Target sequence, a GNAT family protein from Paenibacillaceae: MLGQGYGREALSLLQKFAFETLNLNRLELEVYDFNERGRRCYASCGFKEEGRLRQKMFKNGKYCDVIVMSVLAEEYRANQK

Starting binder, a nanobody: QVQLVESGGGLVQAGGSLRLSCAASGSIAGAIRSGWYRQAPGKQRELVAAILPLNAKAYADSVKGRFTLSRDNAKNTVYLQMNSLKPEDTAVYYCNVRYRRDYWGQGTQVTVSS

A model of the two together, with the target as the first chain:
């Protein structure tokens, strides 16, 4: 589901929309704990893991955690060139 | 045409909590933005929190850490859980859903006494 190049472009546009167009301060996403590619993709776009919702979801016959990742407007602005 | 009906507003003491609901007359799953704005007397309407594409949630600085958005697509309802309320949160809160055009609710008054 989470693309590599395509997913990064979509995340970049989303950050620009949230922080520049809507002038919001915080943007957050959720990702399953087992989705390592998704977590790495979000991290490469500046999202930081800040929370874990224990056993929030039931998938494939077992419970899994949900990772909360976020980026702040000041971090977005600091990363712009 | 989508109709939006807000509920859950009222008078609450500072530090208290309220949960706003916005029930839509149709599916909100395809909206490009759904969320809450607020307007205090004499002020411009401001975006408080929104659900954006990729199911991302975004918040204004003034409410981060205190307000939580959620959406129940099966019930076509958007919720705003407001905790640790402050007098400066006093405003009319408007539900907004955007497809190609914006749809607005009538607003619900939230009053936080000091």
């Amino acid at each position: 589901m989470l693309g590599q190049g395509y997913g990064r472009e979509a995340l970049s546009l989303l950050q620009k929309f949230a922080f520049e167009t809507l002038n919001l301060n915080r943007l957050e996403l959720e990702v399953y704990d087992f989705n390592e590619r998704g977590r790495r993709c979000y991290a490469s776009c500046g999202f930081k893991e800040e929370g874990r919702l224990r056993q929030k979801m039931f998938k494939n016959g077992k419970y899994c955690d949900v990772i909360v990742m976020s980026v702040l407007a000041e971090e977005y602005r600091a990363n712009q060139k | 045409q989508v109709q939006l009906v807000e509920s859950g507003g009222g008078l609450v003491q500072a530090g208290g909590s309220l949960r706003l609901s916005c029930a839509a007359s149709g599916s909100i799953a395809g909206a490009i933005r759904s969320g809450w704005y607020r307007q205090a007397p004499g002020k411009q309407r401001e975006l408080v929190a929104a659900i954006l594409p990729l199911n991302a949630k975004a918040y204004a600085d003034s409410v981060k850490g205190r307000f939580t958005l959620s959406r129940d697509n099966a019930k076509n309802t958007v919720y705003l859980q407001m905790n640790s309320l402050k007098p400066e949160d006093t405003a009319v809160y408007y539900c907004n859903v955007r497809y190609r055009r914006d749809y607005w609710g009538q607003g619900t008054q939230v009053t936080v006494s000091s």

The site combines a largely nonpolar helical surface, including target Leu14, Phe17, Ala18 and Leu22, with the loop residue Leu24 and a strand from Asn25 to Leu29. The binder meets it mainly through its CDR2 loop, and the starting design is the first lead. Nanobody numbering is sequential along the chain. All structures and binding effects here are computed, not measured.

## Variant 1

Binder leucine 54, in CDR2, rests on target Leu14. Does mutating it to threonine gain or lose affinity?

Prediction: It loses a great deal, and no reliable pose emerges. Threonine is shorter and more polar, so it probably covers Leu14 poorly.

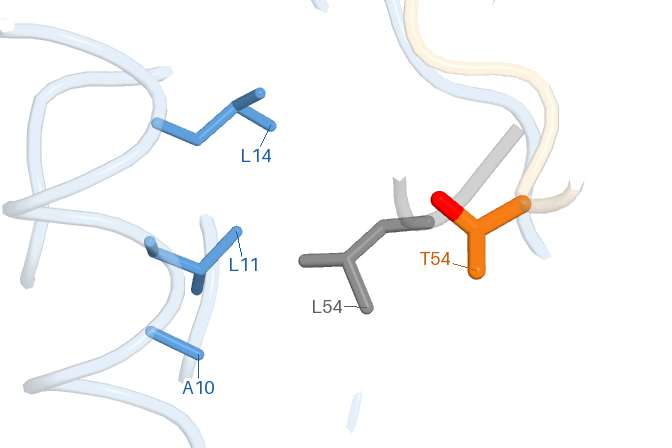
Leucine 54 to threonine on the earlier pose near target Ala10, Leu11 and Leu14, with the old side chain gray, the new one orange and target residues blue. The close-ups each come from a single predicted structure, whose polar contacts are dashed; a bond that most other predictions lack is treated as absent in the text.

## Variant 2

In CDR2, binder Leu52 contacts target Leu14, Phe17, Ala18 and Leu22. Binder Tyr59 touches target Glu28 and forms backbone hydrogen bonds with Asn25 and Arg26. Does leucine 52 to alanine with tyrosine 59 to serine make a better binder?

Prediction: No, a far poorer one, without a dependable pose. Both mutations remove packing surface, and their effects cannot be separated.

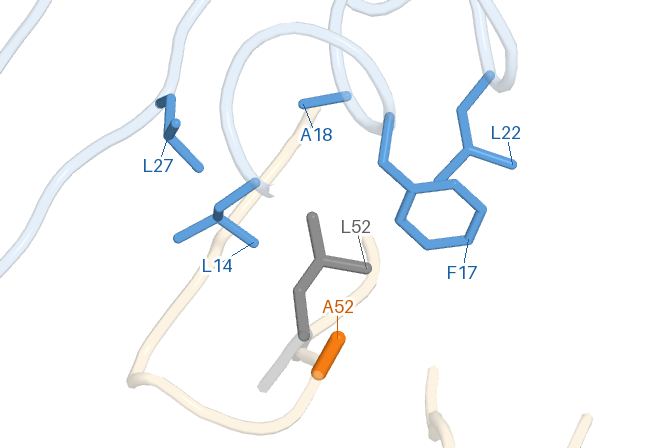
Leucine 52 to alanine on the earlier pose, near target Leu14, Phe17, Ala18 and Leu22.

## Variant 3

Should tyrosine 59 to lysine, beside target Glu28, be prioritized?

Prediction: No, binding falls sharply and the pose becomes uncertain. Lysine could in principle pair with glutamate, but a flat ring may support this strand contact better.

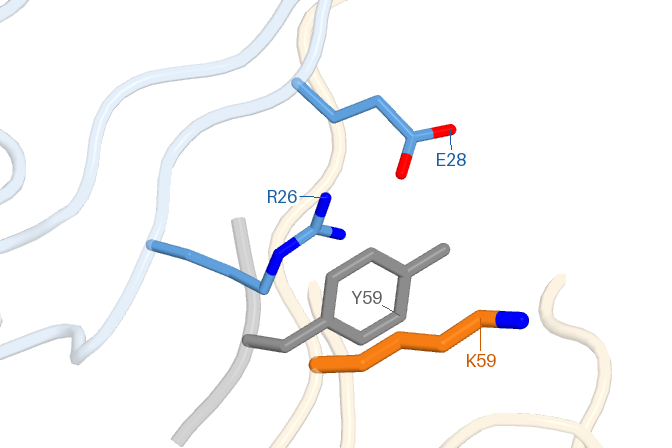
Tyrosine 59 to lysine, near target Arg26 and Glu28.

## Variant 4

Binder Leu54 touches target Leu14, and Ala58 in CDR2 touches target Leu24 and Leu27. Is the target held less tightly after leucine 54 to isoleucine with alanine 58 to aspartate?

Prediction: Yes, much less tightly, with no settled pose. A charge between two leucines is plausibly costly, but isoleucine's different shape could also be responsible.

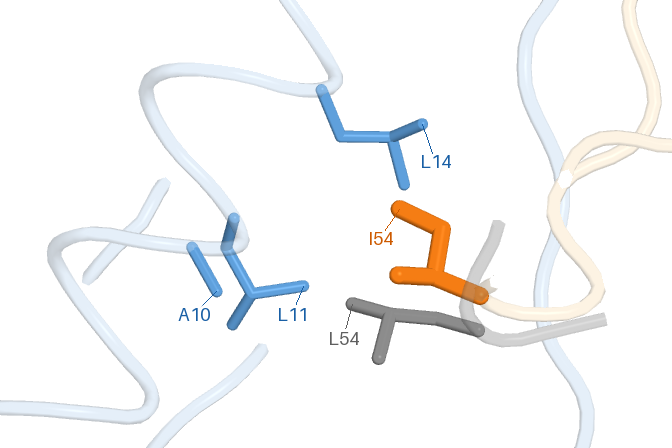
Leucine 54 to isoleucine on the earlier pose, near target Ala10, Leu11 and Leu14.

## Variant 5

Binder Ala56, in CDR2, contacts target Leu29. Is it true that alanine 56 to isoleucine impairs recognition?

Prediction: True, recognition weakens. Isoleucine reaches target Leu14, Leu27 and Leu29, but binder Leu52 loses Phe17, Ala18 and Leu22. The added bulk seems to lever the loop off the helix.

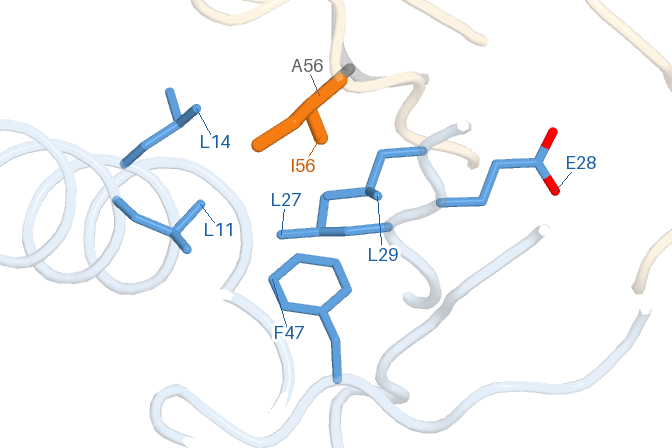
Alanine 56 to isoleucine, near target Leu14, Leu27 and Leu29.

## Variant 6

Binder Pro53, in CDR2, only grazes target Leu14. True or false: proline 53 to phenylalanine loosens binding?

Prediction: False, binding tightens, and this becomes the current lead. The ring lies against target Leu13, Leu14 and Phe17, probably burying nonpolar surface that proline leaves exposed.

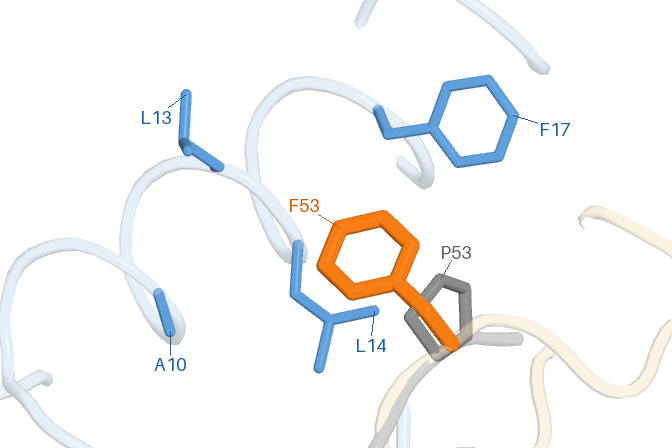
Proline 53 to phenylalanine, near target Leu13, Leu14 and Phe17.

## Variant 7

Binder Leu54 now touches target Tyr6, Ala10 and Leu14. Does leucine 54 to valine gain or lose affinity?

Prediction: It loses heavily, leaving no credible pose. Valine is nonpolar but, like threonine, short and branched near the backbone, suggesting that reach and shape matter here.

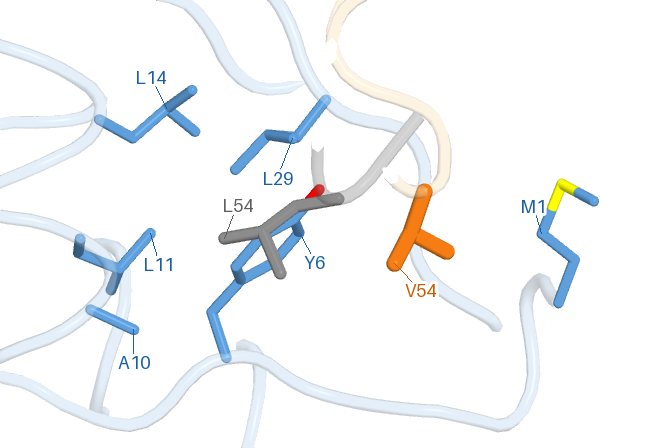
Leucine 54 to valine, near target Tyr6, Ala10 and Leu14.

## Variant 8

Binder Ala58 sits against target Leu24 and Leu27. Does alanine 58 to lysine improve on the current lead?

Prediction: No, it binds far worse and cannot be placed reliably. A long, charged side chain probably fits badly in this tight, nonpolar space.

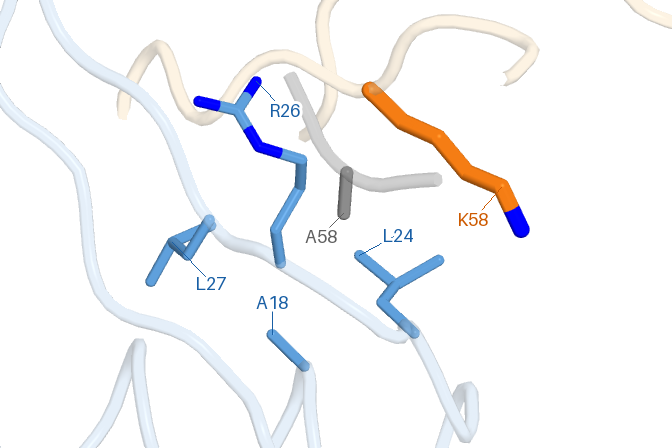
Alanine 58 to lysine, near target Leu24 and Leu27.

## Variant 9

Binder Arg33, in CDR1, contacts target Leu22. Does arginine 33 to isoleucine deserve priority?

Prediction: Not particularly, since binding is about unchanged, and the lead keeps arginine. Isoleucine touches both target Phe17 and Leu22, so an added contact need not bring a gain.

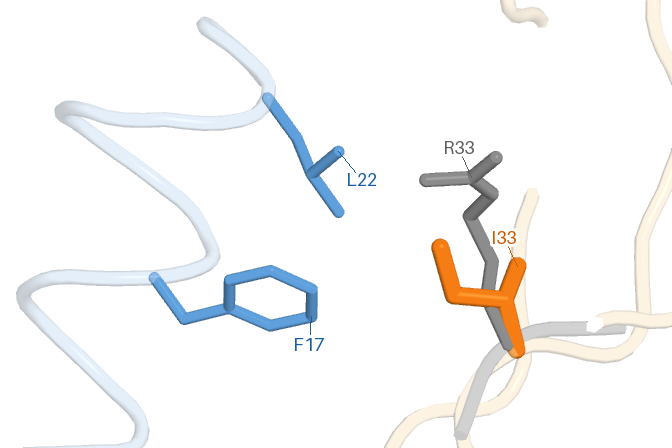
Arginine 33 to isoleucine, near target Phe17 and Leu22.

## Variant 10

Binder Phe53 covers target Leu13, Leu14 and Phe17. Will phenylalanine 53 to leucine weaken the hold?

Prediction: Yes, greatly. Leucine contacts target Tyr6 instead, and binder residues 54 and 56 exchange some partners. The ring may be what seats this loop on the helix.

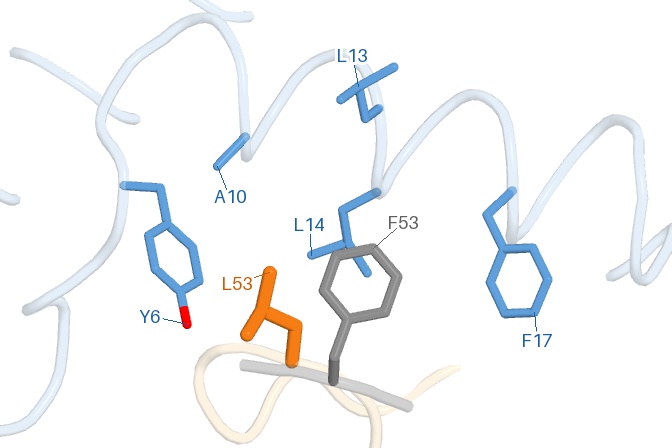
Phenylalanine 53 to leucine, near target Tyr6, Leu13, Leu14 and Phe17.

## Variant 11

Binder Leu52 lies among target Leu14, Phe17, Ala18 and Leu22. Is it true that leucine 52 to valine harms recognition?

Prediction: True, severely, and no trustworthy pose remains. Valine is probably too short to span that patch.

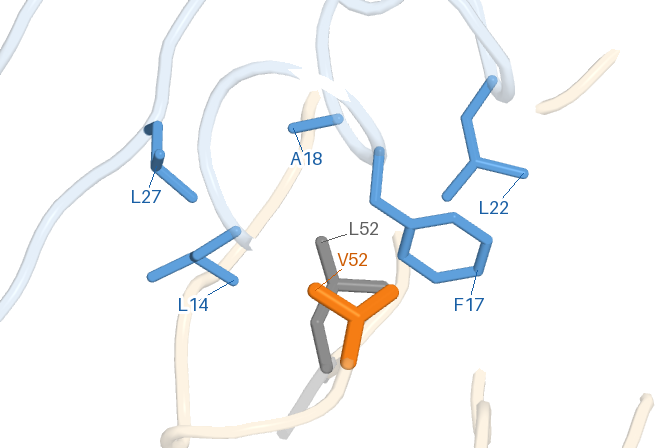
Leucine 52 to valine on the earlier pose, near target Leu14, Phe17, Ala18 and Leu22.

## Variant 12

Binder Ala58 touches target Leu24 and Leu27, while Tyr59 bonds to the backbone of target Asn25 and Arg26. True or false: alanine 58 to glycine with tyrosine 59 to tryptophan binds less tightly?

Prediction: False, it binds more tightly, and both mutations join the current lead. Tryptophan keeps the backbone bonds and lies against target Arg26 and Glu28, while glycine only brushes the target. Binder Ala56 gains Leu27, and binder Lys57 stops packing against Glu28. A broader ring or a closer approach could explain the gain, but neither mutation is tested alone.

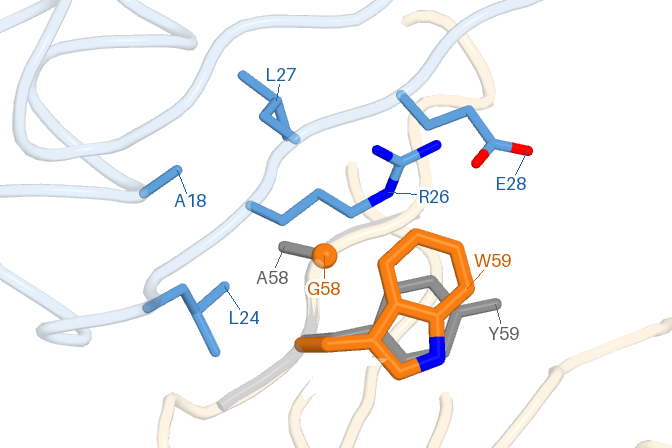
Alanine 58 to glycine and tyrosine 59 to tryptophan, near target Leu24, Arg26, Leu27 and Glu28.

## Variant 13

Binder Ala56 contacts target Leu14, Leu27 and Leu29, and Gly58 skims Leu24, Arg26 and Leu27. Does alanine 56 to aspartate with glycine 58 to leucine raise or lower affinity?

Prediction: It lowers affinity steeply, with no convincing pose. Buried charge at 56, crowding at 58, or both could be the cause.

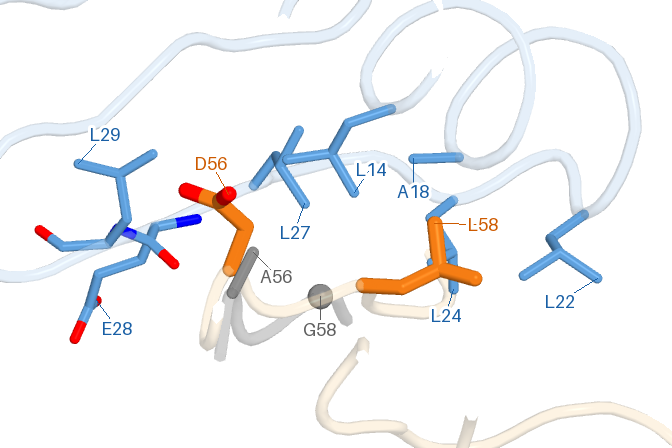
Alanine 56 to aspartate and glycine 58 to leucine on the earlier pose, near target Leu14, Leu24, Leu27 and Leu29.

## Variant 14

Binder Gly58 makes light contact with target Leu24, Arg26 and Leu27. Does glycine 58 to phenylalanine give a better binder?

Prediction: No, a much poorer one, whose pose is uncertain. Phenylalanine is uncharged, which points to size as the obstacle.

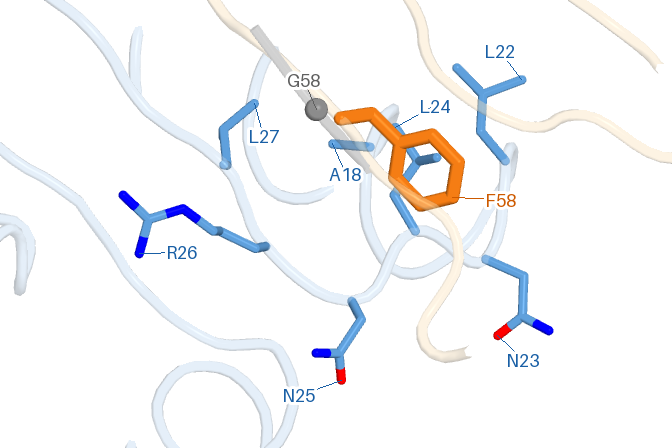
Glycine 58 to phenylalanine on the earlier pose, near target Leu24, Arg26 and Leu27.

## Variant 15

Binder Leu54 now rests on target Ala10, Leu11 and Leu14. Should leucine 54 to arginine be prioritized?

Prediction: No, binding falls. Arginine hydrogen-bonds to the backbone of target Gly5 and touches Tyr6, to which binder Asn55 also bonds. Binder Phe53 loses Leu13, and Ala56 loses Leu27. The polar contacts apparently fail to repay the lost nonpolar packing.

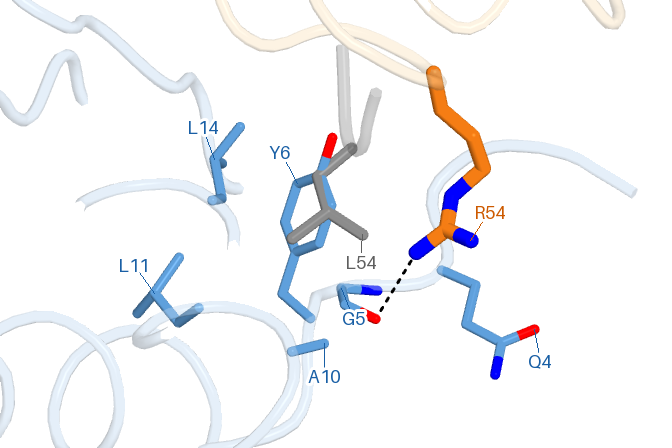
Leucine 54 to arginine, near target Gly5, Tyr6, Ala10, Leu11 and Leu14.

## Variant 16

Binder Arg33 now only brushes target Phe17 and Leu22. Is the target bound less tightly after arginine 33 to proline?

Prediction: No, about equally tightly, and the lead stands. Proline settles against target Phe17. This position appears tolerant, with arginine's charge contributing little.

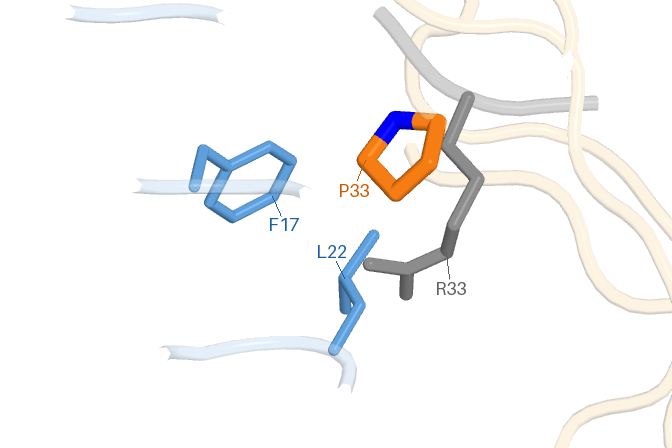
Arginine 33 to proline, near target Phe17 and Leu22.

## Variant 17

Binder Arg33 still has only slight contact with target Phe17 and Leu22. Is it true that arginine 33 to leucine impairs recognition?

Prediction: Not true, recognition improves, making this the current lead. Leucine rests on target Leu22, a natural nonpolar partner. The contacts do not explain why isoleucine, on an earlier lead, brings no such gain.

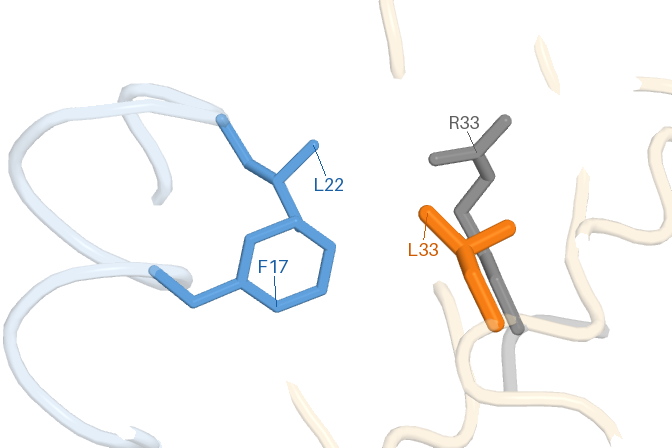
Arginine 33 to leucine, near target Phe17 and Leu22.

## Variant 18

In this lead, binder Phe53 again covers target Leu13, Leu14 and Phe17. True or false: phenylalanine 53 to leucine weakens binding here?

Prediction: True, it binds less tightly. Leucine merely grazes Leu14, while binder Leu52 loses Phe17, Leu54 loses Ala10 and Ala56 loses Leu14. The ring seems to support its neighbors' packing too.

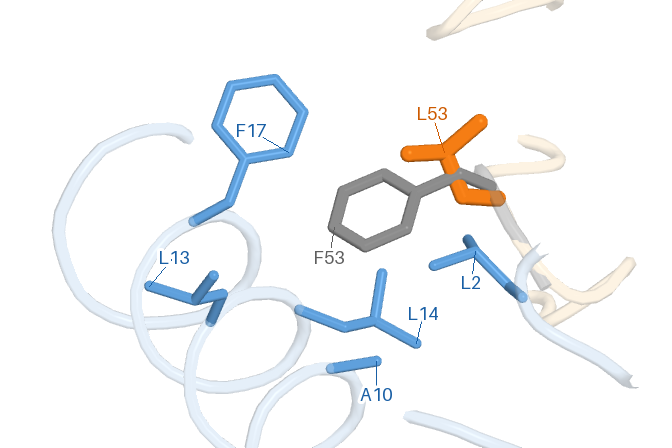
Phenylalanine 53 to leucine, near target Leu13, Leu14 and Phe17.

## Variant 19

Binder Leu52 contacts target Leu14, Phe17, Ala18 and Leu22. Does leucine 52 to isoleucine gain or lose affinity?

Prediction: It loses affinity. Isoleucine keeps all those partners, and binder Asn55 gains a hydrogen bond to target Tyr6, but Phe53 loses Leu13 and Leu54 loses Ala10 and Leu11. Branching nearer the backbone may shift the loop.

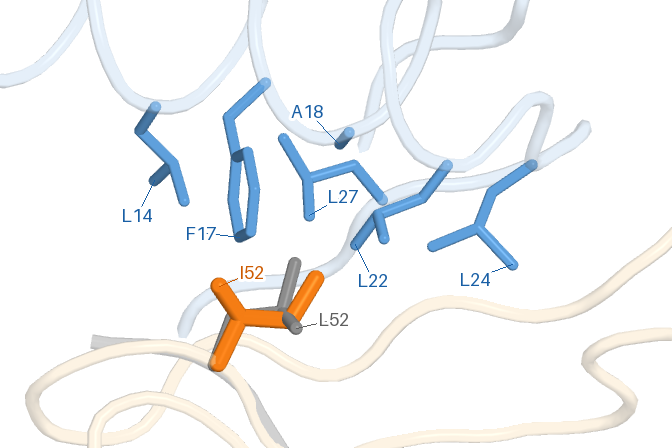
Leucine 52 to isoleucine, near target Leu14, Phe17, Ala18 and Leu22.

## The resulting design

Variant 17 is the best overall, with a confidently modelled interface and predicted binding far better than the start. It carries arginine 33 to leucine, proline 53 to phenylalanine, alanine 58 to glycine and tyrosine 59 to tryptophan.

Final sequence: QVQLVESGGGLVQAGGSLRLSCAASGSIAGAILSGWYRQAPGKQRELVAAILFLNAKGWADSVKGRFTLSRDNAKNTVYLQMNSLKPEDTAVYYCNVRYRRDYWGQGTQVTVSS

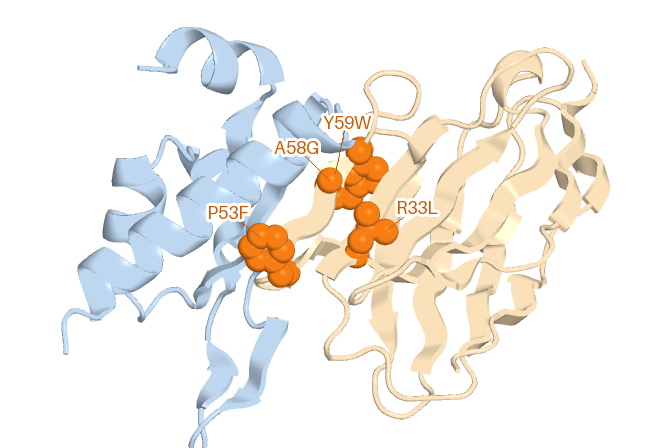
The final complex, with the target pale blue, the binder pale orange and the mutated side chains as orange spheres.

## What this target wants

Against the helical surface, the predictions favor closely fitted nonpolar side chains: binder Leu52, Phe53 and Leu54 around target Leu14, with Leu33 and the unvaried framework Leu47 on target Leu22. Shape appears to matter, since even valine at 52 or 54, isoleucine at 52 and leucine at 53 lower predicted binding.

Along the target strand, they favor small residues at binder positions 56 and 58 and an aromatic at 59, with Gly58 and Trp59 supported as a pair. Binder Lys57 and Trp59 make backbone hydrogen bonds to the strand, and the unvaried Asp61 bonds to target Asn25.

They disfavor bulk at 56 or 58, charge at 54 or 58, lysine at 59, and new contacts that come at the expense of packing by binder residues 52 to 54.